The target was a DUF2190 family protein from Eubacteriales.

Target sequence: MNYNQIGDVTATFRTSGNVLVGDLVSLKENSTVQSAAADEEIIGVCVSKNGIYAGVQVRGGVTVACADSALKVGYRQLKAAADNKIALGTAGAYHLVVSVDTAAETAMVLL

Starting antibody Fv, numbered sequentially along each chain: VH: EVQLVESGGGLVQPKGSLKLSCAASGFTLSNNVMNWVRQAPGKGLEWVARIYVKEMNYVTYYADSVKDRFTISRDDSQSMLYLQMNNLKTEDTAMYYCVRGNSDYWGQGTSVTVSS VL: DIQMTQSPASLSASVGETVTITCRASGNIDKYLAWFQQKQGKSPQLLVYNANTLEDGVPSRFSGSGSGTQYSLKINSLQPEDFGSYYCQHHYSSPYTFGGGTKLEIK

Backbone model:
Amino acid sequence: MNYNQIGDVTATFRTSGNVLVGDLVSLKENSTVQSAAADEEIIGVCVSKNGIYAGVQVRGGVTVACADSALKVGYRQLKAAADNKIALGTAGAYHLVVSVDTAAETAMVLL
Amino acid sequence: EVQLVESGGGLVQPKGSLKLSCAASGFTLSNNVMNWVRQAPGKGLEWVARIYVKEMNYVTYYADSVKDRFTISRDDSQSMLYLQMNNLKTEDTAMYYCVRGNSDYWGQGTSVTVSS
Amino acid sequence: DIQMTQSPASLSASVGETVTITCRASGNIDKYLAWFQQKQGKSPQLLVYNANTLEDGVPSRFSGSGSGTQYSLKINSLQPEDFGSYYCQHHYSSPYTFGGGTKLEIK
Repeated sequence: MNYNQIGDVTATFRTSGNVLVGDLVSLKENSTVQSAAADEEIIGVCVSKNGIYAGVQVRGGVTVACADSALKVGYRQLKAAADNKIALGTAGAYHLVVSVDTAAETAMVLL
Repeated sequence: EVQLVESGGGLVQPKGSLKLSCAASGFTLSNNVMNWVRQAPGKGLEWVARIYVKEMNYVTYYADSVKDRFTISRDDSQSMLYLQMNNLKTEDTAMYYCVRGNSDYWGQGTSVTVSS
Repeated sequence: DIQMTQSPASLSASVGETVTITCRASGNIDKYLAWFQQKQGKSPQLLVYNANTLEDGVPSRFSGSGSGTQYSLKINSLQPEDFGSYYCQHHYSSPYTFGGGTKLEIK
């Protein structure tokens, strides 16, 4: 199946703290991201680093670790959990959960 | 039938090395996060290491007590999980279990004794 | 690191009694907690996951409860096959630590 190749959007942010490639990130302040702590809103995934700058994918499909085995497909409010995982939130933006794999403890999400 | 069969345990001297294997069958290993858990004789359970699937770039996590000495790895094409143990210490003496990520299946374990 | 404090360390009870084992986490683990039973000479077996979900095939006399930092495993109407060791484990964050265990002995 061909996926639509136009879905991924990446933007450059300053980093606060030690943001690593693969980290879920949250906004700390203007144009600055940090690795998302538990309960924070997820704005994207770090896909590259150059010094104090990170490339962050803010749109498109990502596979992420899933903390909540009750997570189901569909539009869900999501938050960061510990260990770079997603979990169900009670506030914030909705994200499309495309698939959940309980054996791998992952989900595929459109940002 | 799901099976997890550990092997490679034995007696080893301190500062030695050992590689444990876990043969998986009855399920698709490549779809599962996998763990090693150990239990010292007469003691409780201690989580050792975890490895995620290919889609997560095989990201790994380790207990502090084994970090930089142990390496978890997998060969999905051969349905094998591994634990490379270097610079072994007497406190590494334990039964080592291969554990499927949802923890619903544990192997019978392989015994490691680190003794001078 | 989140530490799990499991109590009691040992417990004696008679067949037919109800017992409760507790685990306290040093920080919020958001119900990412499992309970295991280990009989002597055997591998552990999963009883409960996500704090309160019973694994398939586990008798309904077992139940889990709790949230935040406080969790319990309750065994109603103890049977002779229930003696052994019990462990909790959180899966909230690395390291995925176990509680110290509870040895359940029949009086």

All structures and changes in binding described here were computed, not measured.

## Variant 1

After heavy N32D, Y52F and V53R, the predicted interface was far less stable. Heavy Y52 and V53 had rested against target A65 and A104, with heavy N32 grazing A103 and A104. New charges may have suited these alanines poorly, but the variant could not be docked reliably, and no single mutation could be blamed.

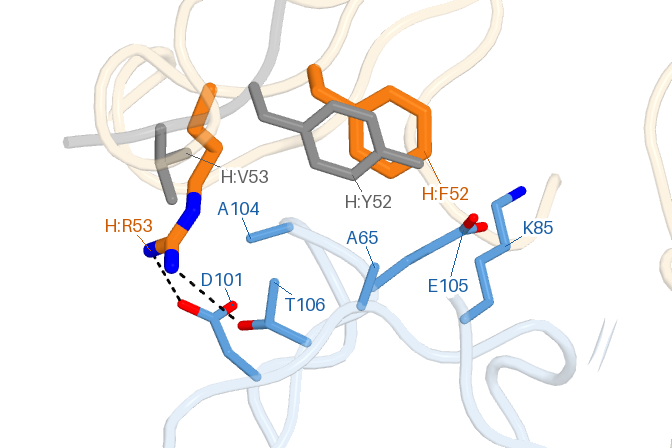
Heavy Y52F and V53R near target A65 and A104, with old side chains gray, new ones orange and target residues blue. Only one of the repeated predictions is pictured each time, with dashes for its possible hydrogen bonds; the description keeps to bonds found in a majority of the models.

## Variant 2

Heavy Y52L rendered the binder about as potent as the parent sequence in the prediction. The CDR-H2 tyrosine had leaned on target A65, whereas leucine found no lasting partner, suggesting that the ring contributed little. The mutation was not kept.

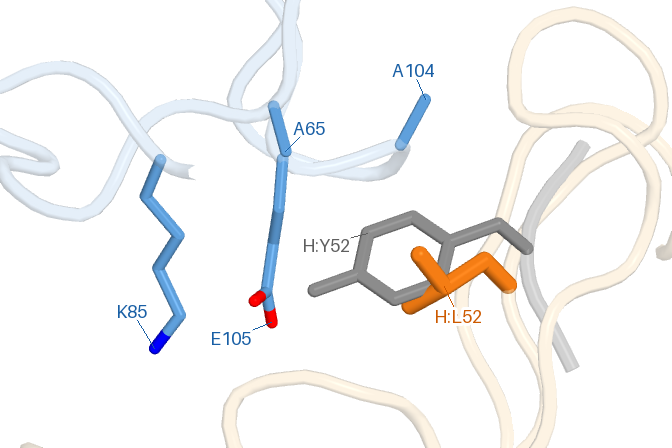
Heavy Y52L with target A65, K85, A104 and E105.

## Variant 3

With heavy V33S, the antibody was expected to bind less strongly. This CDR-H1 position kept its backbone hydrogen bond to target A103, but traded packing against A104 and E105 for a hydrogen bond to E105. The hydroxyl apparently could not repay the loss of valine's nonpolar surface, and valine stayed.

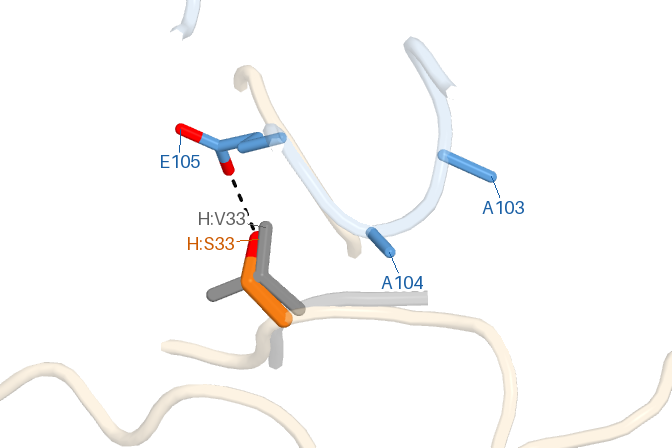
Heavy V33S with target A103, A104 and E105.

## Variant 4

Light Y32I amounted to a neutral change in predicted binding. Isoleucine lay against target A67 and D68 just as the CDR-L1 tyrosine had, so an aromatic ring seemed unnecessary there. The parent sequence was retained.

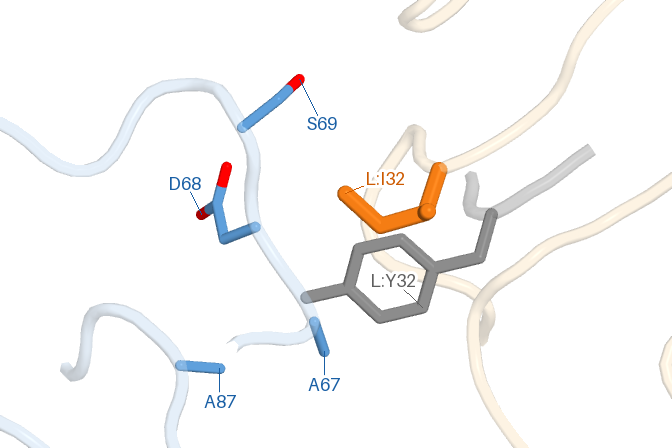
Light Y32I with target A67, D68, S69 and A87.

## Variant 5

For heavy N102K, predicted binding went up, and this became the parent sequence. Both asparagine and lysine at this CDR-H3 position only brushed target E105, so direct contacts did not explain the gain. Longer-range attraction between lysine and the glutamate was one possibility.

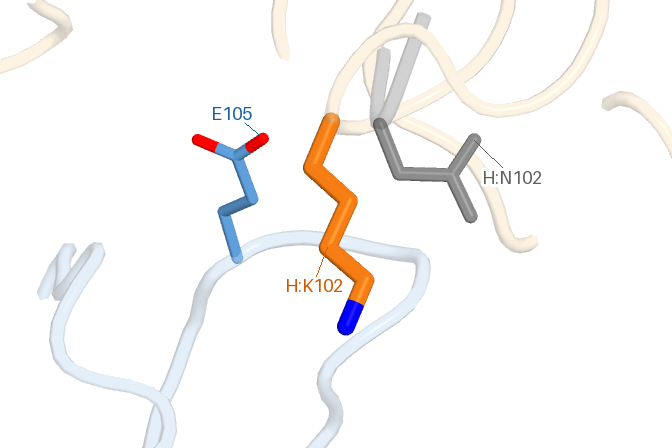
Heavy N102K with target E105.

## Variant 6

The modelled interface after light D30N was about as stable as before, and the mutation was set aside. The CDR-L1 aspartate had formed a salt bridge with target K79, which the neutral amide did not replace. That ion pair seemed to be worth little.

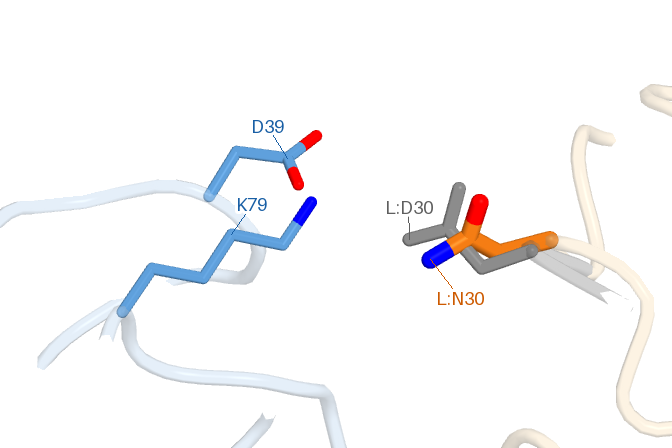
Light D30N with target D39 and K79.

## Variant 7

Heavy N31S and R50K with light Y96R left predicted potency essentially unchanged and were not adopted. Heavy S31 preserved the backbone hydrogen bond to target A104, and heavy K50 kept the salt bridge to E105, though close to the like-charged K85. In CDR-L3, light R96 gave up the tyrosine's hydrogen bonds to target D83 and K85 and only skimmed E105, while light S94 gained a hydrogen bond to D83. Gains and losses may have cancelled.

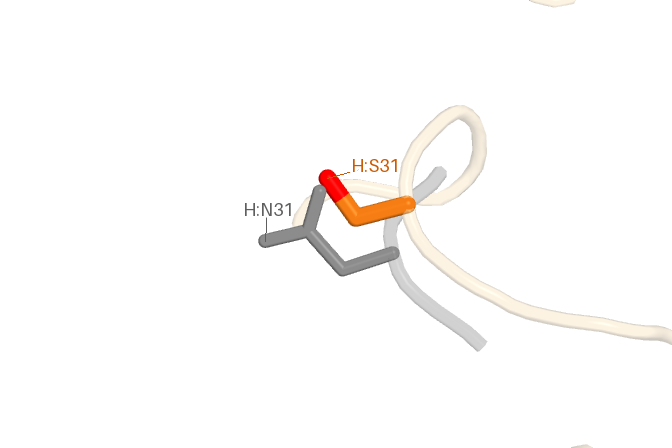
Heavy N31S, with no target residue close enough to be drawn.

## Variant 8

Given heavy N32L, the antibody was predicted to bind more weakly, so asparagine stayed. It had hardly reached target A103 and A104, whereas leucine settled against A103. The added contact did not explain the loss; perhaps asparagine helped shape CDR-H1.

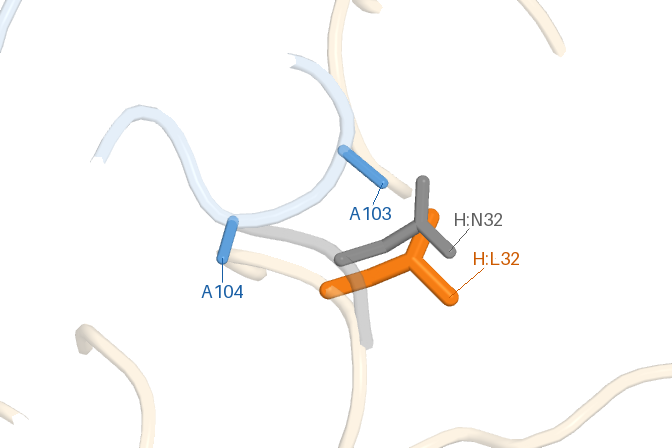
Heavy N32L with target A103 and A104.

## Variant 9

Heavy V33S with light Y92P and S93G was a large predicted setback, leaving no trustworthy complex. Light Y92 had been marginally in contact with target A38, A82 and K85, and light S93 with A82 and D83. Heavy V33S had already been unfavorable alone, and proline and glycine may also have distorted CDR-L3.

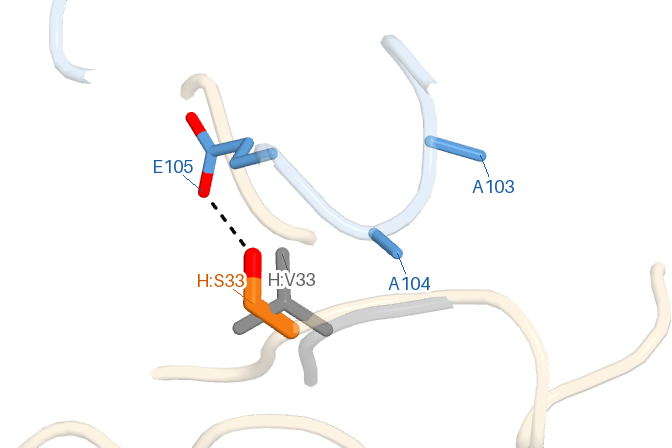
Heavy V33S with target A103, A104 and E105.

## Variant 10

For heavy Y52G with light N50S and Y96K, computed binding fell sharply. The original side chains had supplied packing against target A65, a CDR-L2 hydrogen bond to S69, and hydrogen bonds to D83 and K85, respectively. Disturbing all these sites may have been too much, although the placement was too uncertain to show what replaced the contacts.

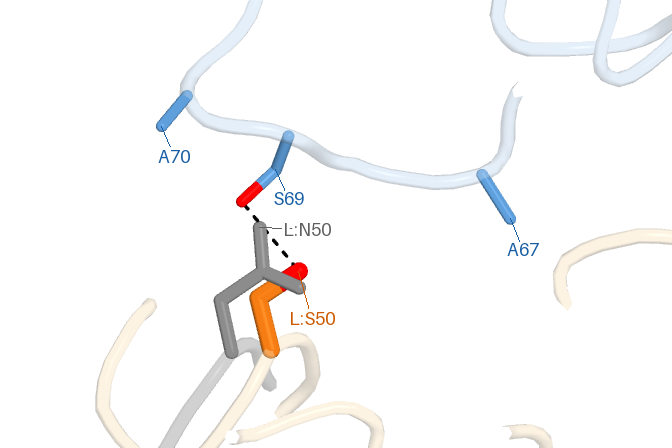
Light N50S with target A67, S69 and A70.

## Variant 11

After light S94N, the predicted interface was about as stable as that of the parent sequence, which was kept. This position held target D83 through its backbone, which probably explained the tolerance for another side chain. Light Y96 lost its own hydrogen bond to D83 at no evident cost.

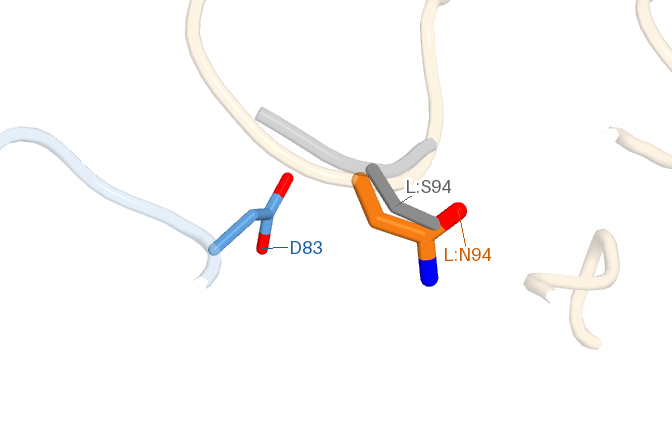
Light S94N with target D83.

## Variant 12

Light Y32M, S93D and Y96F rendered the binder far less potent in the prediction, with no dependable binding mode. Light Y32 had covered target A67 and D68. Phenylalanine lacked the hydroxyl with which light Y96 had bonded to target D83 and K85, and light D93 put an acid where serine had approached D83. Either could have hurt, but neither was tested alone.

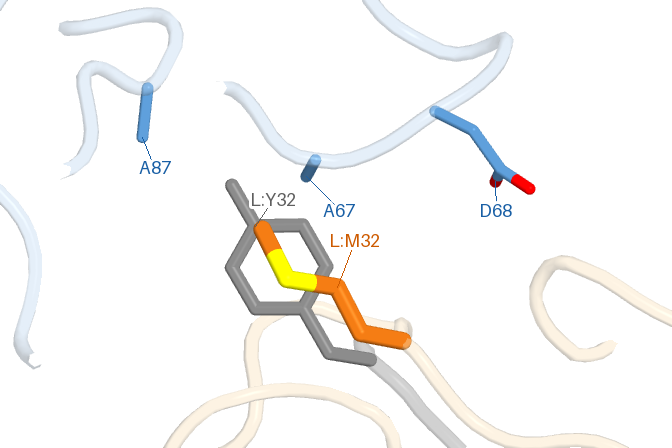
Light Y32M with target A67, D68 and A87.

## Variant 13

With light D30S, the antibody was expected to bind about as strongly, and aspartate was retained. Serine made no persistent contact, so the salt bridge to target K79 disappeared, as did the hydrogen bond from light Y96 to target K85. Again the K79 pairing looked dispensable.

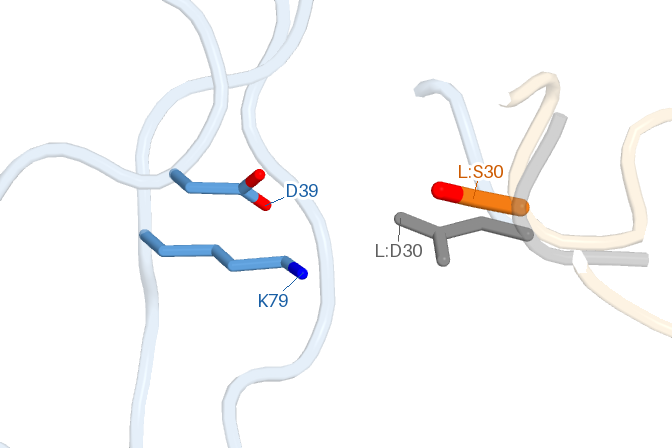
Light D30S with target D39 and K79.

## Variant 14

Light Y32N was a predicted improvement and was carried forward. Where tyrosine had lain against target A67 and D68, asparagine hydrogen-bonded to the backbone of A67 and S69 and to the S69 side chain. Heavy K102 also closed against target E105, although light D30 neared the like-charged D68. Since isoleucine had changed little, this target loop seemed to reward a small amide able to reach its polar groups.

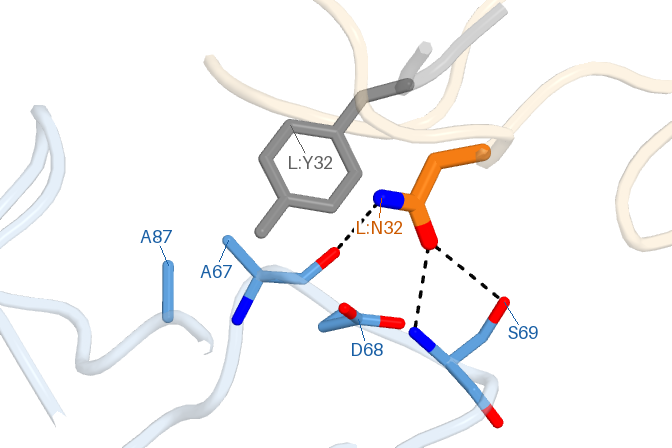
Light Y32N with target A67, D68, S69 and A87.

## Variant 15

For heavy E55G, predicted binding was flat, and the parent sequence stood. The CDR-H2 glutamate had rested on target T63, and glycine made no consistent contact. That packing apparently added little.

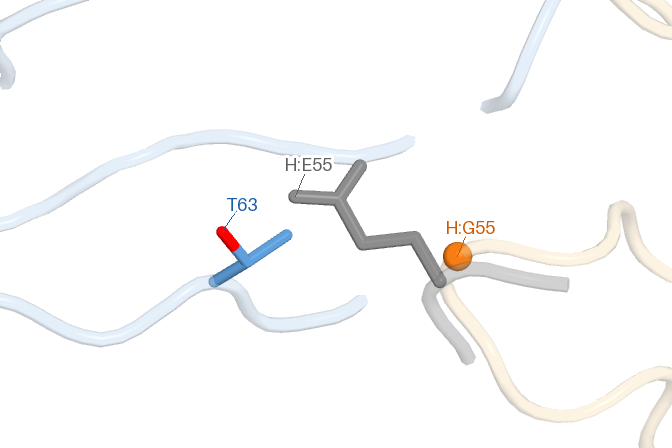
Heavy E55G with target T63.

## Variant 16

After heavy Y52L on the updated parent sequence, the modelled interface was about as stable as before. Leucine again failed to hold the contact with target A65, while light D30 no longer sat near target D68. The mutation was not taken up.

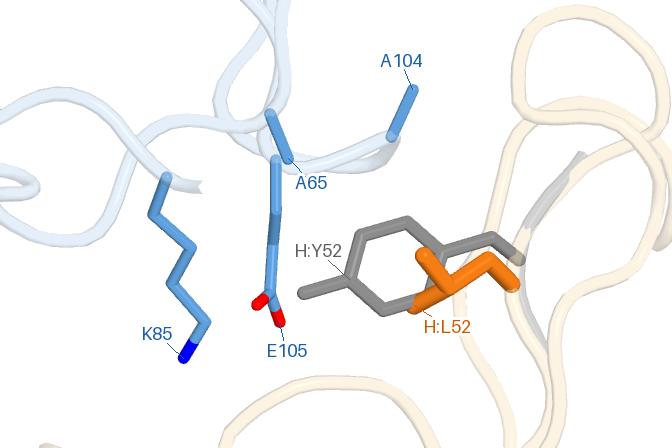
Heavy Y52L with target A65, K85, A104 and E105.

## Variant 17

Heavy Y52L and E55G with light H91K rendered the binder far more potent in the prediction, giving a new parent sequence. In CDR-L3, light H91 had only grazed target A67 and K85, whereas lysine formed a salt bridge with E105. The antibody also shifted on the target. Heavy L52 now held the tyrosine's contact with A65, and heavy G55 lay loosely by V45, V62 and T63, where glutamate had pressed on T63.

CDR-H1 rearranged its contacts as well. Heavy N31 exchanged its backbone bond to target A104 for hydrogen bonds to D101 and T106. Heavy N32 moved against A104, while heavy V33 lost its packing there and its backbone bond to A103.

Both heavy mutations had been neutral alone on the same parent sequence, which pointed toward the lysine. It was never tested by itself, however, and the smaller CDR-H2 side chains may have permitted the shift.

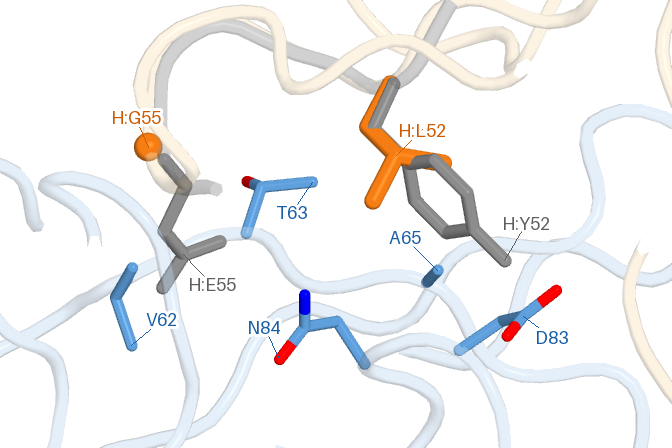
Heavy Y52L and E55G with target V62, T63, A65, D83 and N84, the old binder laid onto the new pose.

## Variant 18

With heavy L52Q and K102T and light K91H, the antibody was expected to bind far less strongly, and it could not be placed convincingly. Heavy L52 had met target A65, and heavy K102 had lain along target T102, A103 and E105, with a backbone bond to A103. Light K91 had paired with E105. Removing both positive charges near that glutamate was a plausible cause, though the glutamine's share was unknown.

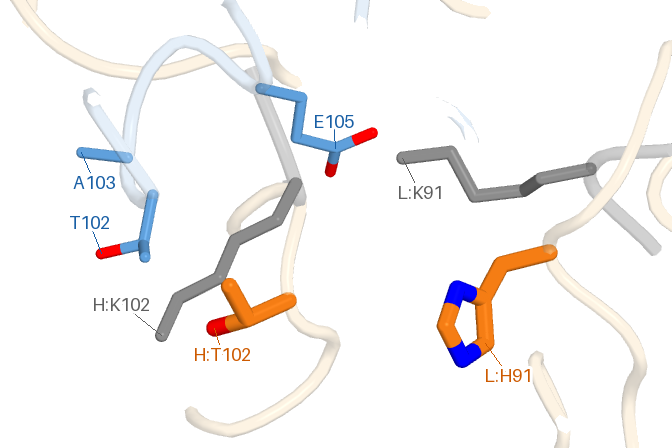
Heavy K102T and light K91H with target T102, A103 and E105.

## What the predictions favored

Variant 17 was the best design, with a confidently modelled interface and far better predicted binding than the start. It carried heavy Y52L, E55G and N102K and light Y32N and H91K.

Final sequence: VH: EVQLVESGGGLVQPKGSLKLSCAASGFTLSNNVMNWVRQAPGKGLEWVARILVKGMNYVTYYADSVKDRFTISRDDSQSMLYLQMNNLKTEDTAMYYCVRGKSDYWGQGTSVTVSS VL: DIQMTQSPASLSASVGETVTITCRASGNIDKNLAWFQQKQGKSPQLLVYNANTLEDGVPSRFSGSGSGTQYSLKINSLQPEDFGSYYCQHKYSSPYTFGGGTKLEIK

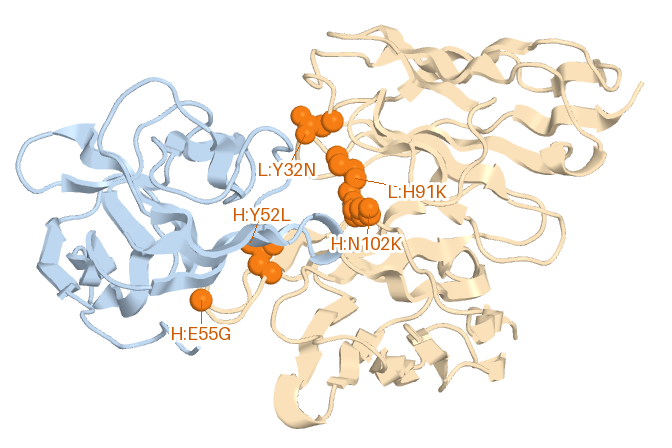
The final complex, target pale blue and binder pale orange, with side chains that differ from the start as orange spheres.

The predictions favored positive side chains around target E105, with salt bridges from heavy R50 and light K91 and packing from heavy K102. The adjoining helical turn, T102 to A104, took backbone hydrogen bonds from heavy V33 and K102. Largely nonpolar CDR-H2 side chains, heavy L52, V53 and M56, covered target T63 to A65, while target D83 accepted hydrogen bonds from heavy Y61, light Y96 and the backbone of light S94.

Asparagine was favored at light 32, although its bonds to target A67 and S69 were absent from the final interface, and the salt bridge to target K79 appeared optional. The predictions argued against serine at heavy 33 and leucine at heavy 32. Less certainly, since these came only in combinations, they disfavored new charges at heavy 32 and 53, proline and glycine in CDR-L3, and removing the lysines near target E105.